Antibody Fv design against the SMARCD1 SWIB/MDM2 domain

The target is the SWIB/MDM2 domain of human SWI/SNF-related matrix-associated actin-dependent regulator of chromatin subfamily D member 1.

Target sequence: YQPPQFKLDPRLARLLGIHTQTRPVIIQALWQYIKTHKLQDPHEREFVICDKYLQQIFESQRMKFSEIPQRLHALLMP

Starting Fv, with VH and VL each numbered sequentially: VH: EVTLKESGPALVKPTQTLTLTCTFSGFSLSTPALAVGWIRQPPGKALEWLANINYKDKKYYNPSLKNRLTISKDTSKNQVVLTMTNMDPVDTATYYCARSDDLSIDVWGQGTMVTVSS VL: DIQMTQSPSSLSASVGDRVTITCLASEDIGIFLAWYQQKPGKAPKLLIYATEFLKSGVPSRFSGSGSGTDYTLTISSLQPEDFATYYCQQLYDSSWTFGGGTKVEIK

Computed backbone of the complex, before any changes:
């Protein structure tokens, strides 16, 4: 059994270095990007303060990490 | 405000089929990444996942109970239905309906107690 | 299928104690681990999602950590309202597998 794989939006693919993967792997990679670039709000740790690349991709200045699965839907193609 | 509410019989006889309905509000199960499912808890015991159904109508079942469970949804009525066949006194538990956003189960119903006895 | 092993099954502690609860997954689940608190007669309540993210309104004395298969919930200074049962749960593979729970008792 192979879990479903998705093609990433080109902007997100370049950012994460991933072109086709399962949803859990994509979410994990995005979390790692957020941690590596220290984008988590230090006072409201549920929030991500988007850098210029995430702002372009997600069209938001900040977002809750819990919103990412829903927001990814438009950026993933079967 | 997001809510889920369980409904169904409080008492079921052994061998009968249990049908539980979850009616929810404040969201639609057509919303991406969302799933609704069922978890039970026998008195004084651990939580046990039963089944869930997501926004794309994908269904997932606890393997140890798979042959007894059926889950379905009616998105227009904001309902998810669980059917569990061949009930036994060991199935006596509180049954919870809950919503997942792919990272956690973020909203739980209050639960409904189902007792299985003769 | 993924199994979750939670330890200890129960513990006794005093107000102000540091409490640590461990959860082991049978395979790599990445960040897809959540923690719940349940008080008697109540539905479980989400504390932590994605291993380390505090749900809004959860006190900062709660923290989560871990990766791969090993995960930890820590309460840095136990308060009277923290006496409850705690569950870990994985969501990596669309199954909602729970650990066996840890009952945290006074004294």
């Amino acid at each position: 059994y192979q879990p479903p794989q998705f093609k990433l939006d080109p902007r997100l693919a370049r950012l994460l270095g991933i072109h086709t993967q399962t949803r859990p792997v994509i979410i994990q990679a995005l979390w790692q990007y957020i941690k590596t670039h220290k984008l988590q709000d230090p006072h409201e740790r549920e929030f991500v303060i988007c850098d210029k690349y995430l702002q372009q991709i997600f069209e938001s200045q900040r977002m809750k990490f819990s919103e990412i699965p829903q927001r990814l839907h438009a950026l993933l193609m079967p | 405000e997001v809510t889920l509410k369980e409904s169904g019989p409080a008492l079921v006889k052994p061998t009968q089929t249990l049908t539980l309905t979850c009616t929810f509000s404040g969201f639609s199960l057509s919303t991406p990444a969302l799933a609704v499912g069922w978890i039970r808890q026998p008195p004084g015991k651990a939580l046990e996942w039963l089944a869930n159904i997501n926004y794309k109508d994908k269904k997932y079942y606890n393997p140890s109970l798979k042959n007894r469970l059926t889950i379905s949804k009616d998105t227009s009525k904001n309902q998810v239905v669980l059917t569990m066949t061949n009930m036994d006194p060991v199935d006596t538990a509180t049954y919870y309906c809950a919503r997942s956003d792919d990272l956690s189960i973020d909203v739980w119903g209050q639960g409904t107690m189902v007792t299985v006895s003769s | 299928d993924i199994q979750m092993t939670q330890s200890p099954s129960s513990l006794s502690a005093s107000v102000g104690d540091r409490v640590t609860i461990t959860c082991l997954a049978s395979e790599d689940i990445g960040i897809f681990l959540a923690w719940y608190q349940q008080k008697p007669g109540k539905a479980p309540k989400l504390l932590i999602y994605a291993t380390e993210f505090l749900k809004s309104g959860v006190p900062s004395r709660f923290s989560g950590s871990g990766s791969g298969t090993d995960y930890t919930l820590t309460i840095s200074s136990l308060q009277p309202e923290d006496f409850a049962t705690y569950y870990c749960q994985q969501l990596y593979d669309s199954s909602w597998t729970f650990g066996g729970g840890t009952k945290v008792e006074i004294k």

All structures and binding effects described here are computed predictions, not experimental measurements.

1. Glycine in place of VL Phe53, in CDR-L2, is predicted to weaken binding relative to the starting Fv, which remains the reference. The phenyl ring rests against target Trp31 and Phe65, and glycine has no side chain to cover this aromatic patch. VH Leu103 also loses target Phe65, and VL Tyr49 loses target Ser66.

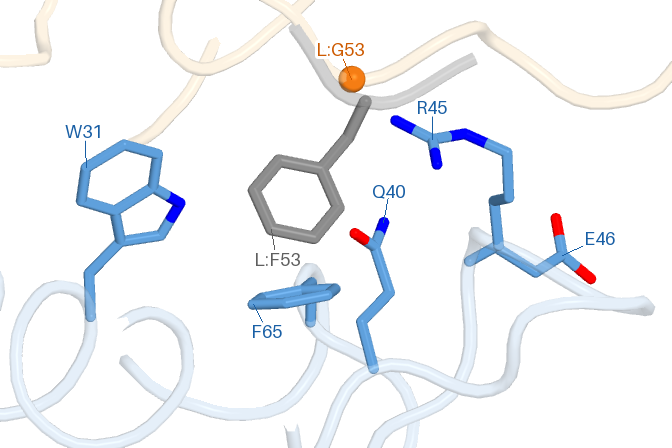
Glycine in place of VL Phe53 near target Trp31 and Phe65, with the old side chain gray, the new residue orange and target residues blue. These views use one predicted model apiece and draw its polar contacts as dashes; the text goes by what most predictions agree on, which may be fewer bonds.

2. Tryptophan in place of VH Asp101, in CDR-H3, leaves predicted affinity about the same. Aspartate only grazes target Ser66, while the indole packs against Ser66 and Pro69. Losses elsewhere, including VL Tyr49 against target Ser66, may offset the gain. The reference stays.

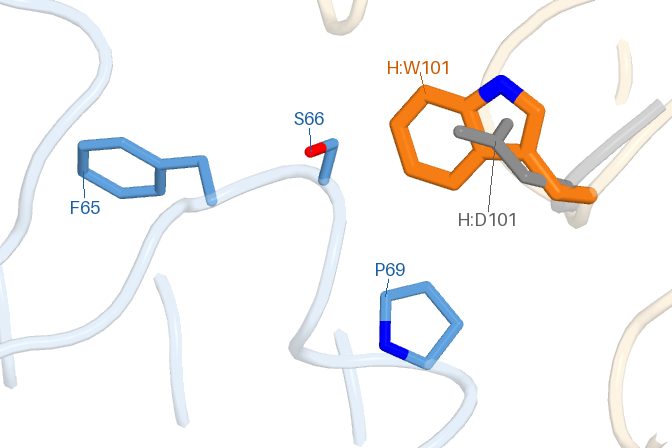
Tryptophan in place of VH Asp101, beside target Phe65, Ser66 and Pro69.

3. This candidate has methionine in place of VL Phe32 in CDR-L1, with asparagine in place of VL Phe53 and histidine in place of VL Ser56 in CDR-L2. The set is predicted to be tolerated, without a gain, and is not kept. Methionine retains target Pro24 but loses Ile27, and asparagine retains target Trp31 but loses Phe65. A new hydrogen bond from histidine to target Glu46 may help compensate.

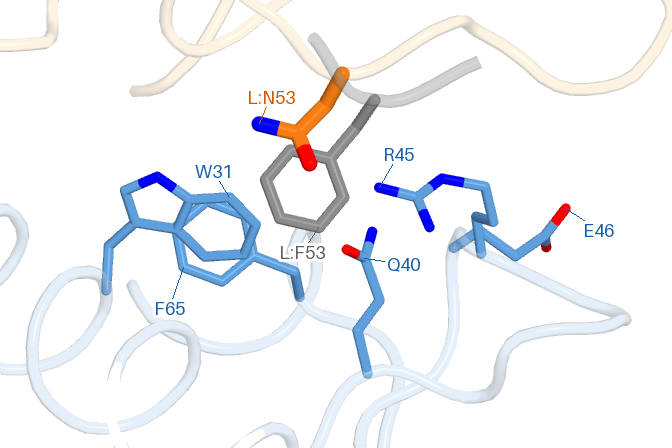
Asparagine in place of VL Phe53, near target Trp31, Glu46 and Phe65.

4. With tyrosine in place of VH Pro32 (CDR-H1), asparagine in place of VH Leu103 (CDR-H3) and lysine in place of VL Leu54 (CDR-L2), predicted affinity is far lower. In the reference, VH Pro32 meets target His73, VH Leu103 covers target Phe65 and Pro69, and VL Leu54 hardly reaches target Glu46. A polar amide may suit that nonpolar patch poorly, but the candidate cannot be placed reliably and no mutation is isolated. All are dropped.

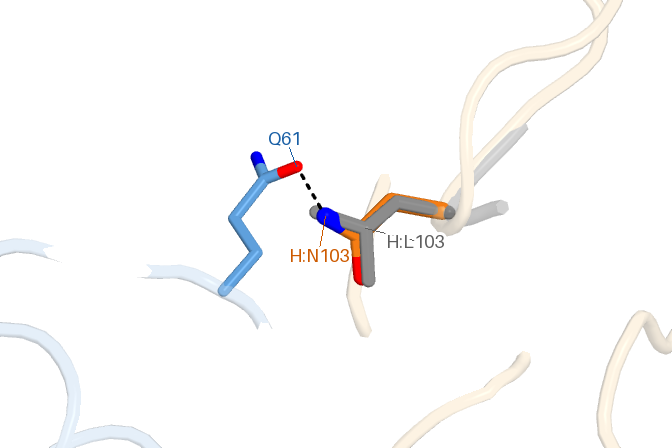
Asparagine in place of VH Leu103, with target Gln61 drawn and the reference superimposed on the candidate's pose.

5. Asparagine in place of VH Ala33 (CDR-H1), glutamate in place of VL Ala50 and isoleucine in place of VL Glu52 (both CDR-L2) are together predicted to be severely damaging. The VH and VL alanines sit against target Pro69 and Phe65 respectively, where larger polar groups may not fit. Isoleucine cannot reproduce the salt bridge from VL Glu52 to target Lys35. The modelled pose is too uncertain to separate these explanations, and the reference stands.

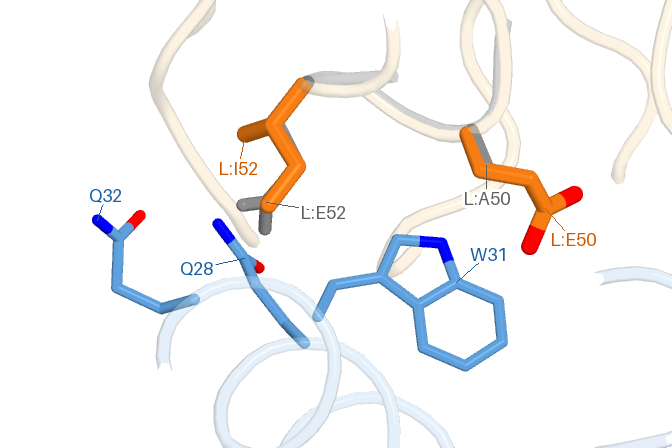
Isoleucine in place of VL Glu52 and glutamate in place of VL Ala50, with target Gln28, Trp31 and Gln32 and the reference overlaid on the new pose.

6. Valine in place of VL Phe32 is predicted to weaken binding greatly and is discarded. The ring spans target Pro24 and Ile27 on a helix, and with valine no dependable binding geometry emerges. Since the longer methionine is tolerated in candidate 3, albeit alongside other mutations, short, branched valine probably lacks the necessary reach.

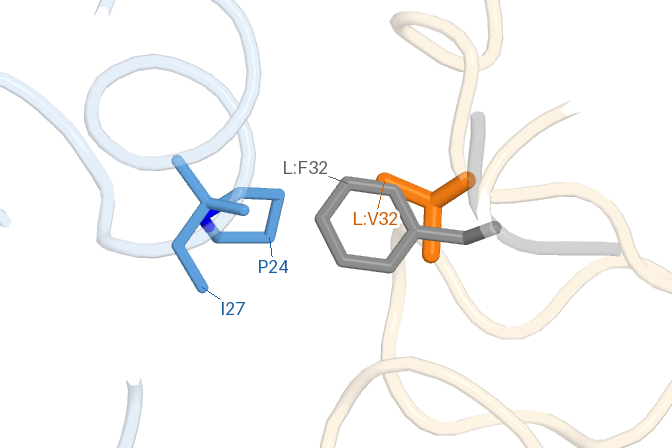
Valine in place of VL Phe32, with target Pro24 and Ile27.

7. Leucine in place of VH Asp102 (CDR-H3), isoleucine in place of VL Tyr49 (framework) and tryptophan in place of VL Phe53 leave predicted affinity essentially level. Leucine keeps target Pro69 but gives up the salt bridge to Arg23, while isoleucine still meets target Ser66. Tryptophan extends beyond target Trp31 and Phe65 to Ile34, Gln40, Arg45, Glu46 and Val48. Broader packing may balance the lost charge pair. The reference is unchanged.

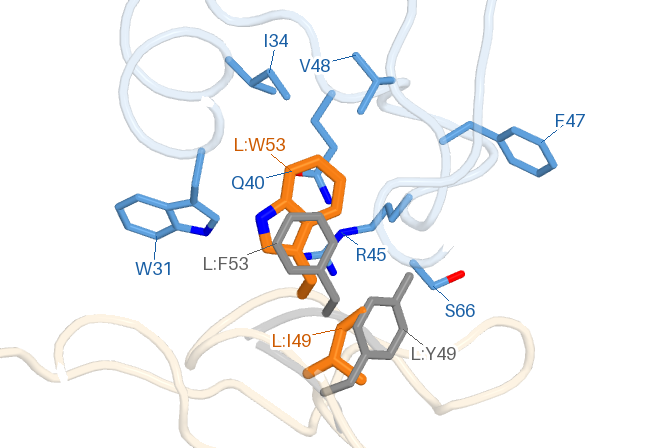
Tryptophan in place of VL Phe53 and isoleucine in place of VL Tyr49, among target Trp31, Ile34, Gln40, Arg45, Val48 and Ser66.

8. The next candidate carries asparagine in place of VH Pro32, leucine in place of VH Asp101 and tyrosine in place of VL Ile31 (CDR-L1). Its predicted affinity is much lower, and it is set aside. VL Ile31 normally nestles among target Gln28, Trp31 and Phe65, with a backbone hydrogen bond to Gln28. Tyrosine may crowd this site, or losing proline against target His73 may matter. Without a trustworthy pose, the cause stays open.

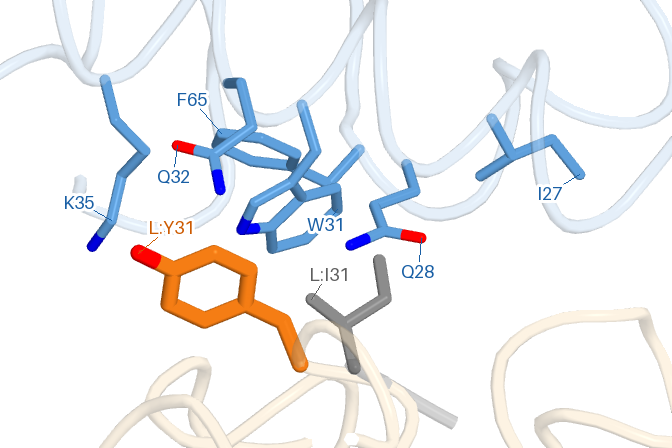
Tyrosine in place of VL Ile31, with target Gln28, Trp31 and Phe65.

9. Alanine in place of VL Thr51, in CDR-L2, is predicted to be neutral and is not adopted. Neither residue consistently touches the target. VL Ile31 loses its hydrogen bond and packing with target Gln28, which suggests that these interactions contribute little.

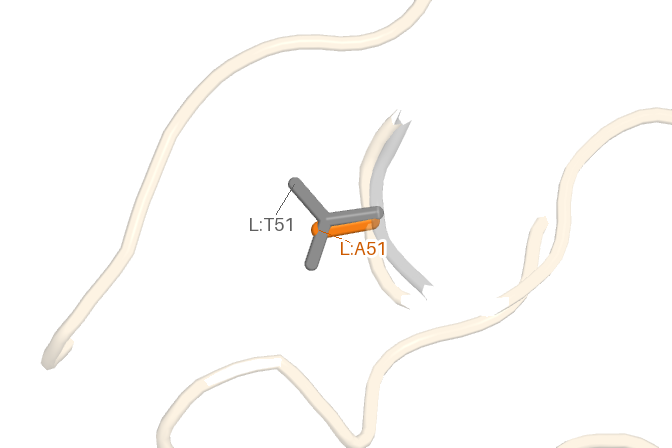
Alanine in place of VL Thr51, with no target residue near enough to show.

10. Methionine in place of VL Phe53 is predicted to strengthen binding greatly, and this candidate becomes the reference. Methionine touches target Trp31 and Phe65, just as phenylalanine does. Nearby, VL Ala50 gains target Trp31, and VH Leu103 trades target Phe65 for Trp31. A flexible thioether may let the surfaces settle together better, although the contacts alone do not explain so large a gain.

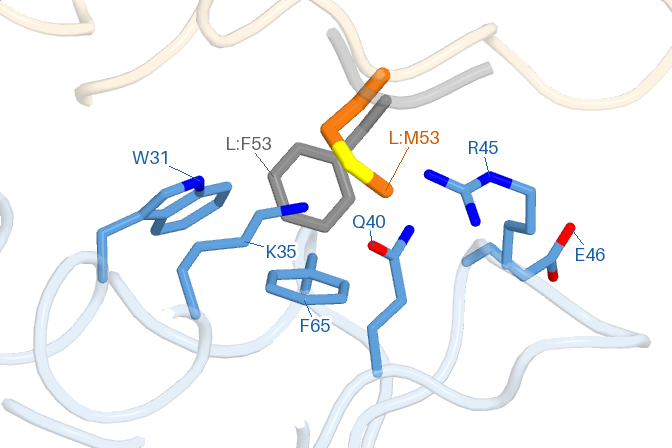
Methionine in place of VL Phe53, near target Trp31, Lys35 and Phe65.

11. Predicted affinity hardly moves with phenylalanine in place of VH Tyr55 (CDR-H2), glutamate in place of VL Lys55 (CDR-L2) and aspartate in place of VL Ser94 (CDR-L3). Phenylalanine packs against target His73, which tyrosine only brushes, and aspartate adds a hydrogen bond to target Tyr1. VL position 55 makes no lasting contact either way. VH Leu103 and VL Ala50 lose target Trp31, perhaps cancelling the gains. Candidate 10 remains the reference.

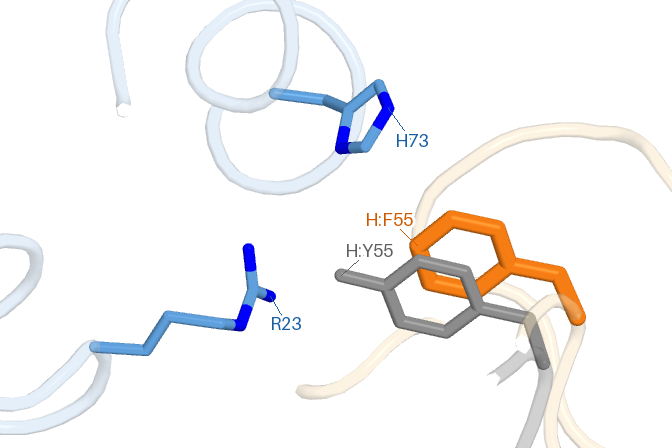
Phenylalanine in place of VH Tyr55, beside target Arg23 and His73.

12. Phenylalanine in place of VH Tyr55 and aspartate in place of VL Ser94 return, now with glycine in place of VH Ser100 (CDR-H3). The combination is predicted to be advantageous and becomes the reference. The contacts with target His73 and Tyr1 recur, while neither serine nor glycine at VH position 100 engages the target. VH Asp101 gains target Pro69, and target Phe65 exchanges VL Met53 for VH Leu103 and VL Ile31. Glycine may let the loop adjust, but this candidate also differs from candidate 11 in retaining VL Lys55, so the credit cannot be assigned.

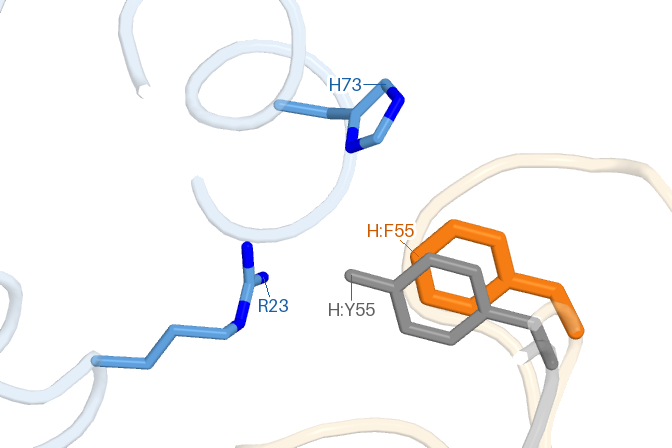
Phenylalanine in place of VH Tyr55 in candidate 12, with target Arg23 and His73.

13. Glutamine in place of VH Phe55, phenylalanine in place of VH Leu103 and arginine in place of VL Ser56 are predicted to be tolerated, with no net benefit. Glutamine largely lets go of target His73. The new ring keeps target Pro69 and swaps Phe65 for Ile27 and Ser66. Arginine turns a hydrogen bond with target Glu46 into a salt bridge but lies near target Lys64, whose positive charge may repel it. The reference holds.

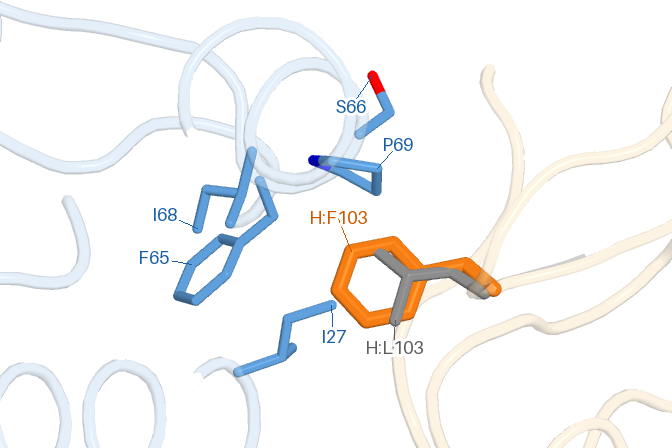
Phenylalanine in place of VH Leu103, among target Ile27, Phe65, Ser66 and Pro69.

14. With aspartate in place of VL Glu52, isoleucine in place of VL Met53 and glutamate in place of VL Asp94, predicted affinity is slightly higher, and all are carried forward. The shorter acid preserves the salt bridge to target Lys35. Isoleucine keeps methionine's contact with target Glu46 and regains Phe65, while VL Glu94 loses the hydrogen bond to target Tyr1. VL Ala50 gains a backbone hydrogen bond to target Trp31, though it and VL Ile31 lose target Phe65. The small gain cannot be traced to one mutation.

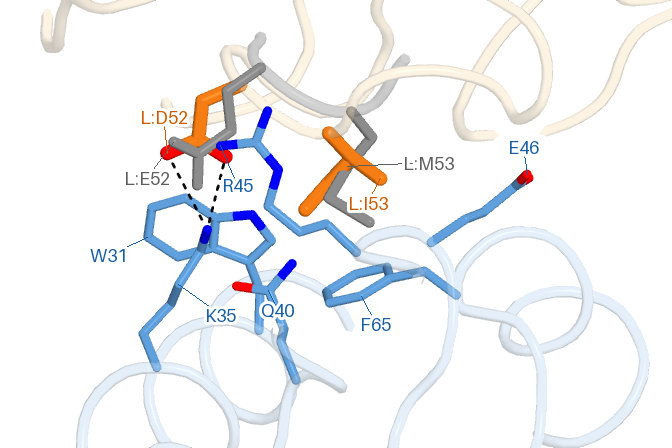
Isoleucine in place of VL Met53 and aspartate in place of VL Glu52, near target Trp31, Lys35, Glu46 and Phe65.

Candidate 14 is the best overall, with predicted affinity far above that of the starting Fv and a confidently modelled interface. It carries VH Phe55 and Gly100, and VL Asp52, Ile53 and Glu94.

Final sequence: VH: EVTLKESGPALVKPTQTLTLTCTFSGFSLSTPALAVGWIRQPPGKALEWLANINFKDKKYYNPSLKNRLTISKDTSKNQVVLTMTNMDPVDTATYYCARGDDLSIDVWGQGTMVTVSS VL: DIQMTQSPSSLSASVGDRVTITCLASEDIGIFLAWYQQKPGKAPKLLIYATDILKSGVPSRFSGSGSGTDYTLTISSLQPEDFATYYCQQLYDESWTFGGGTKVEIK

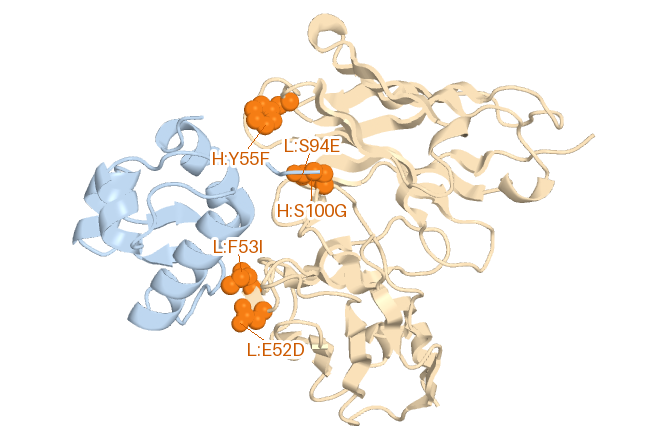
The final complex, with the target pale blue, the Fv pale orange and side chains that differ from the start as orange spheres.

The predictions favor a binder that covers the target's helical surface with well-fitted nonpolar side chains. The clearest evidence is at VL position 53, beside target Trp31 and Phe65, where methionine far outperforms phenylalanine and isoleucine serves in combination, and at VL position 32, where a long hydrophobic side chain reaches target Pro24 and Ile27. The final model also sets VL Ile31 against target Trp31, VH Ala33 and Leu103 against target Pro69, and VH Pro32 and Phe55 against target His73. Around this packing, acids at VL position 52 and VH position 102 pair with target Lys35 and Arg23, although the latter pair is dispensable in one combination, and VL Tyr49 and Ser56 hydrogen-bond to target Glu46.

The predictions disfavor glycine at VL position 53 and valine at VL position 32. Less certainly, because these mutations come in groups, they argue against replacing VH Pro32, enlarging VL Ile31, removing the acid at VL position 52, or putting polar groups at VH Ala33, VH Leu103 or VL Ala50. Fit appears to matter more than bulk, since the candidates that add tryptophan gain contacts without gaining predicted affinity.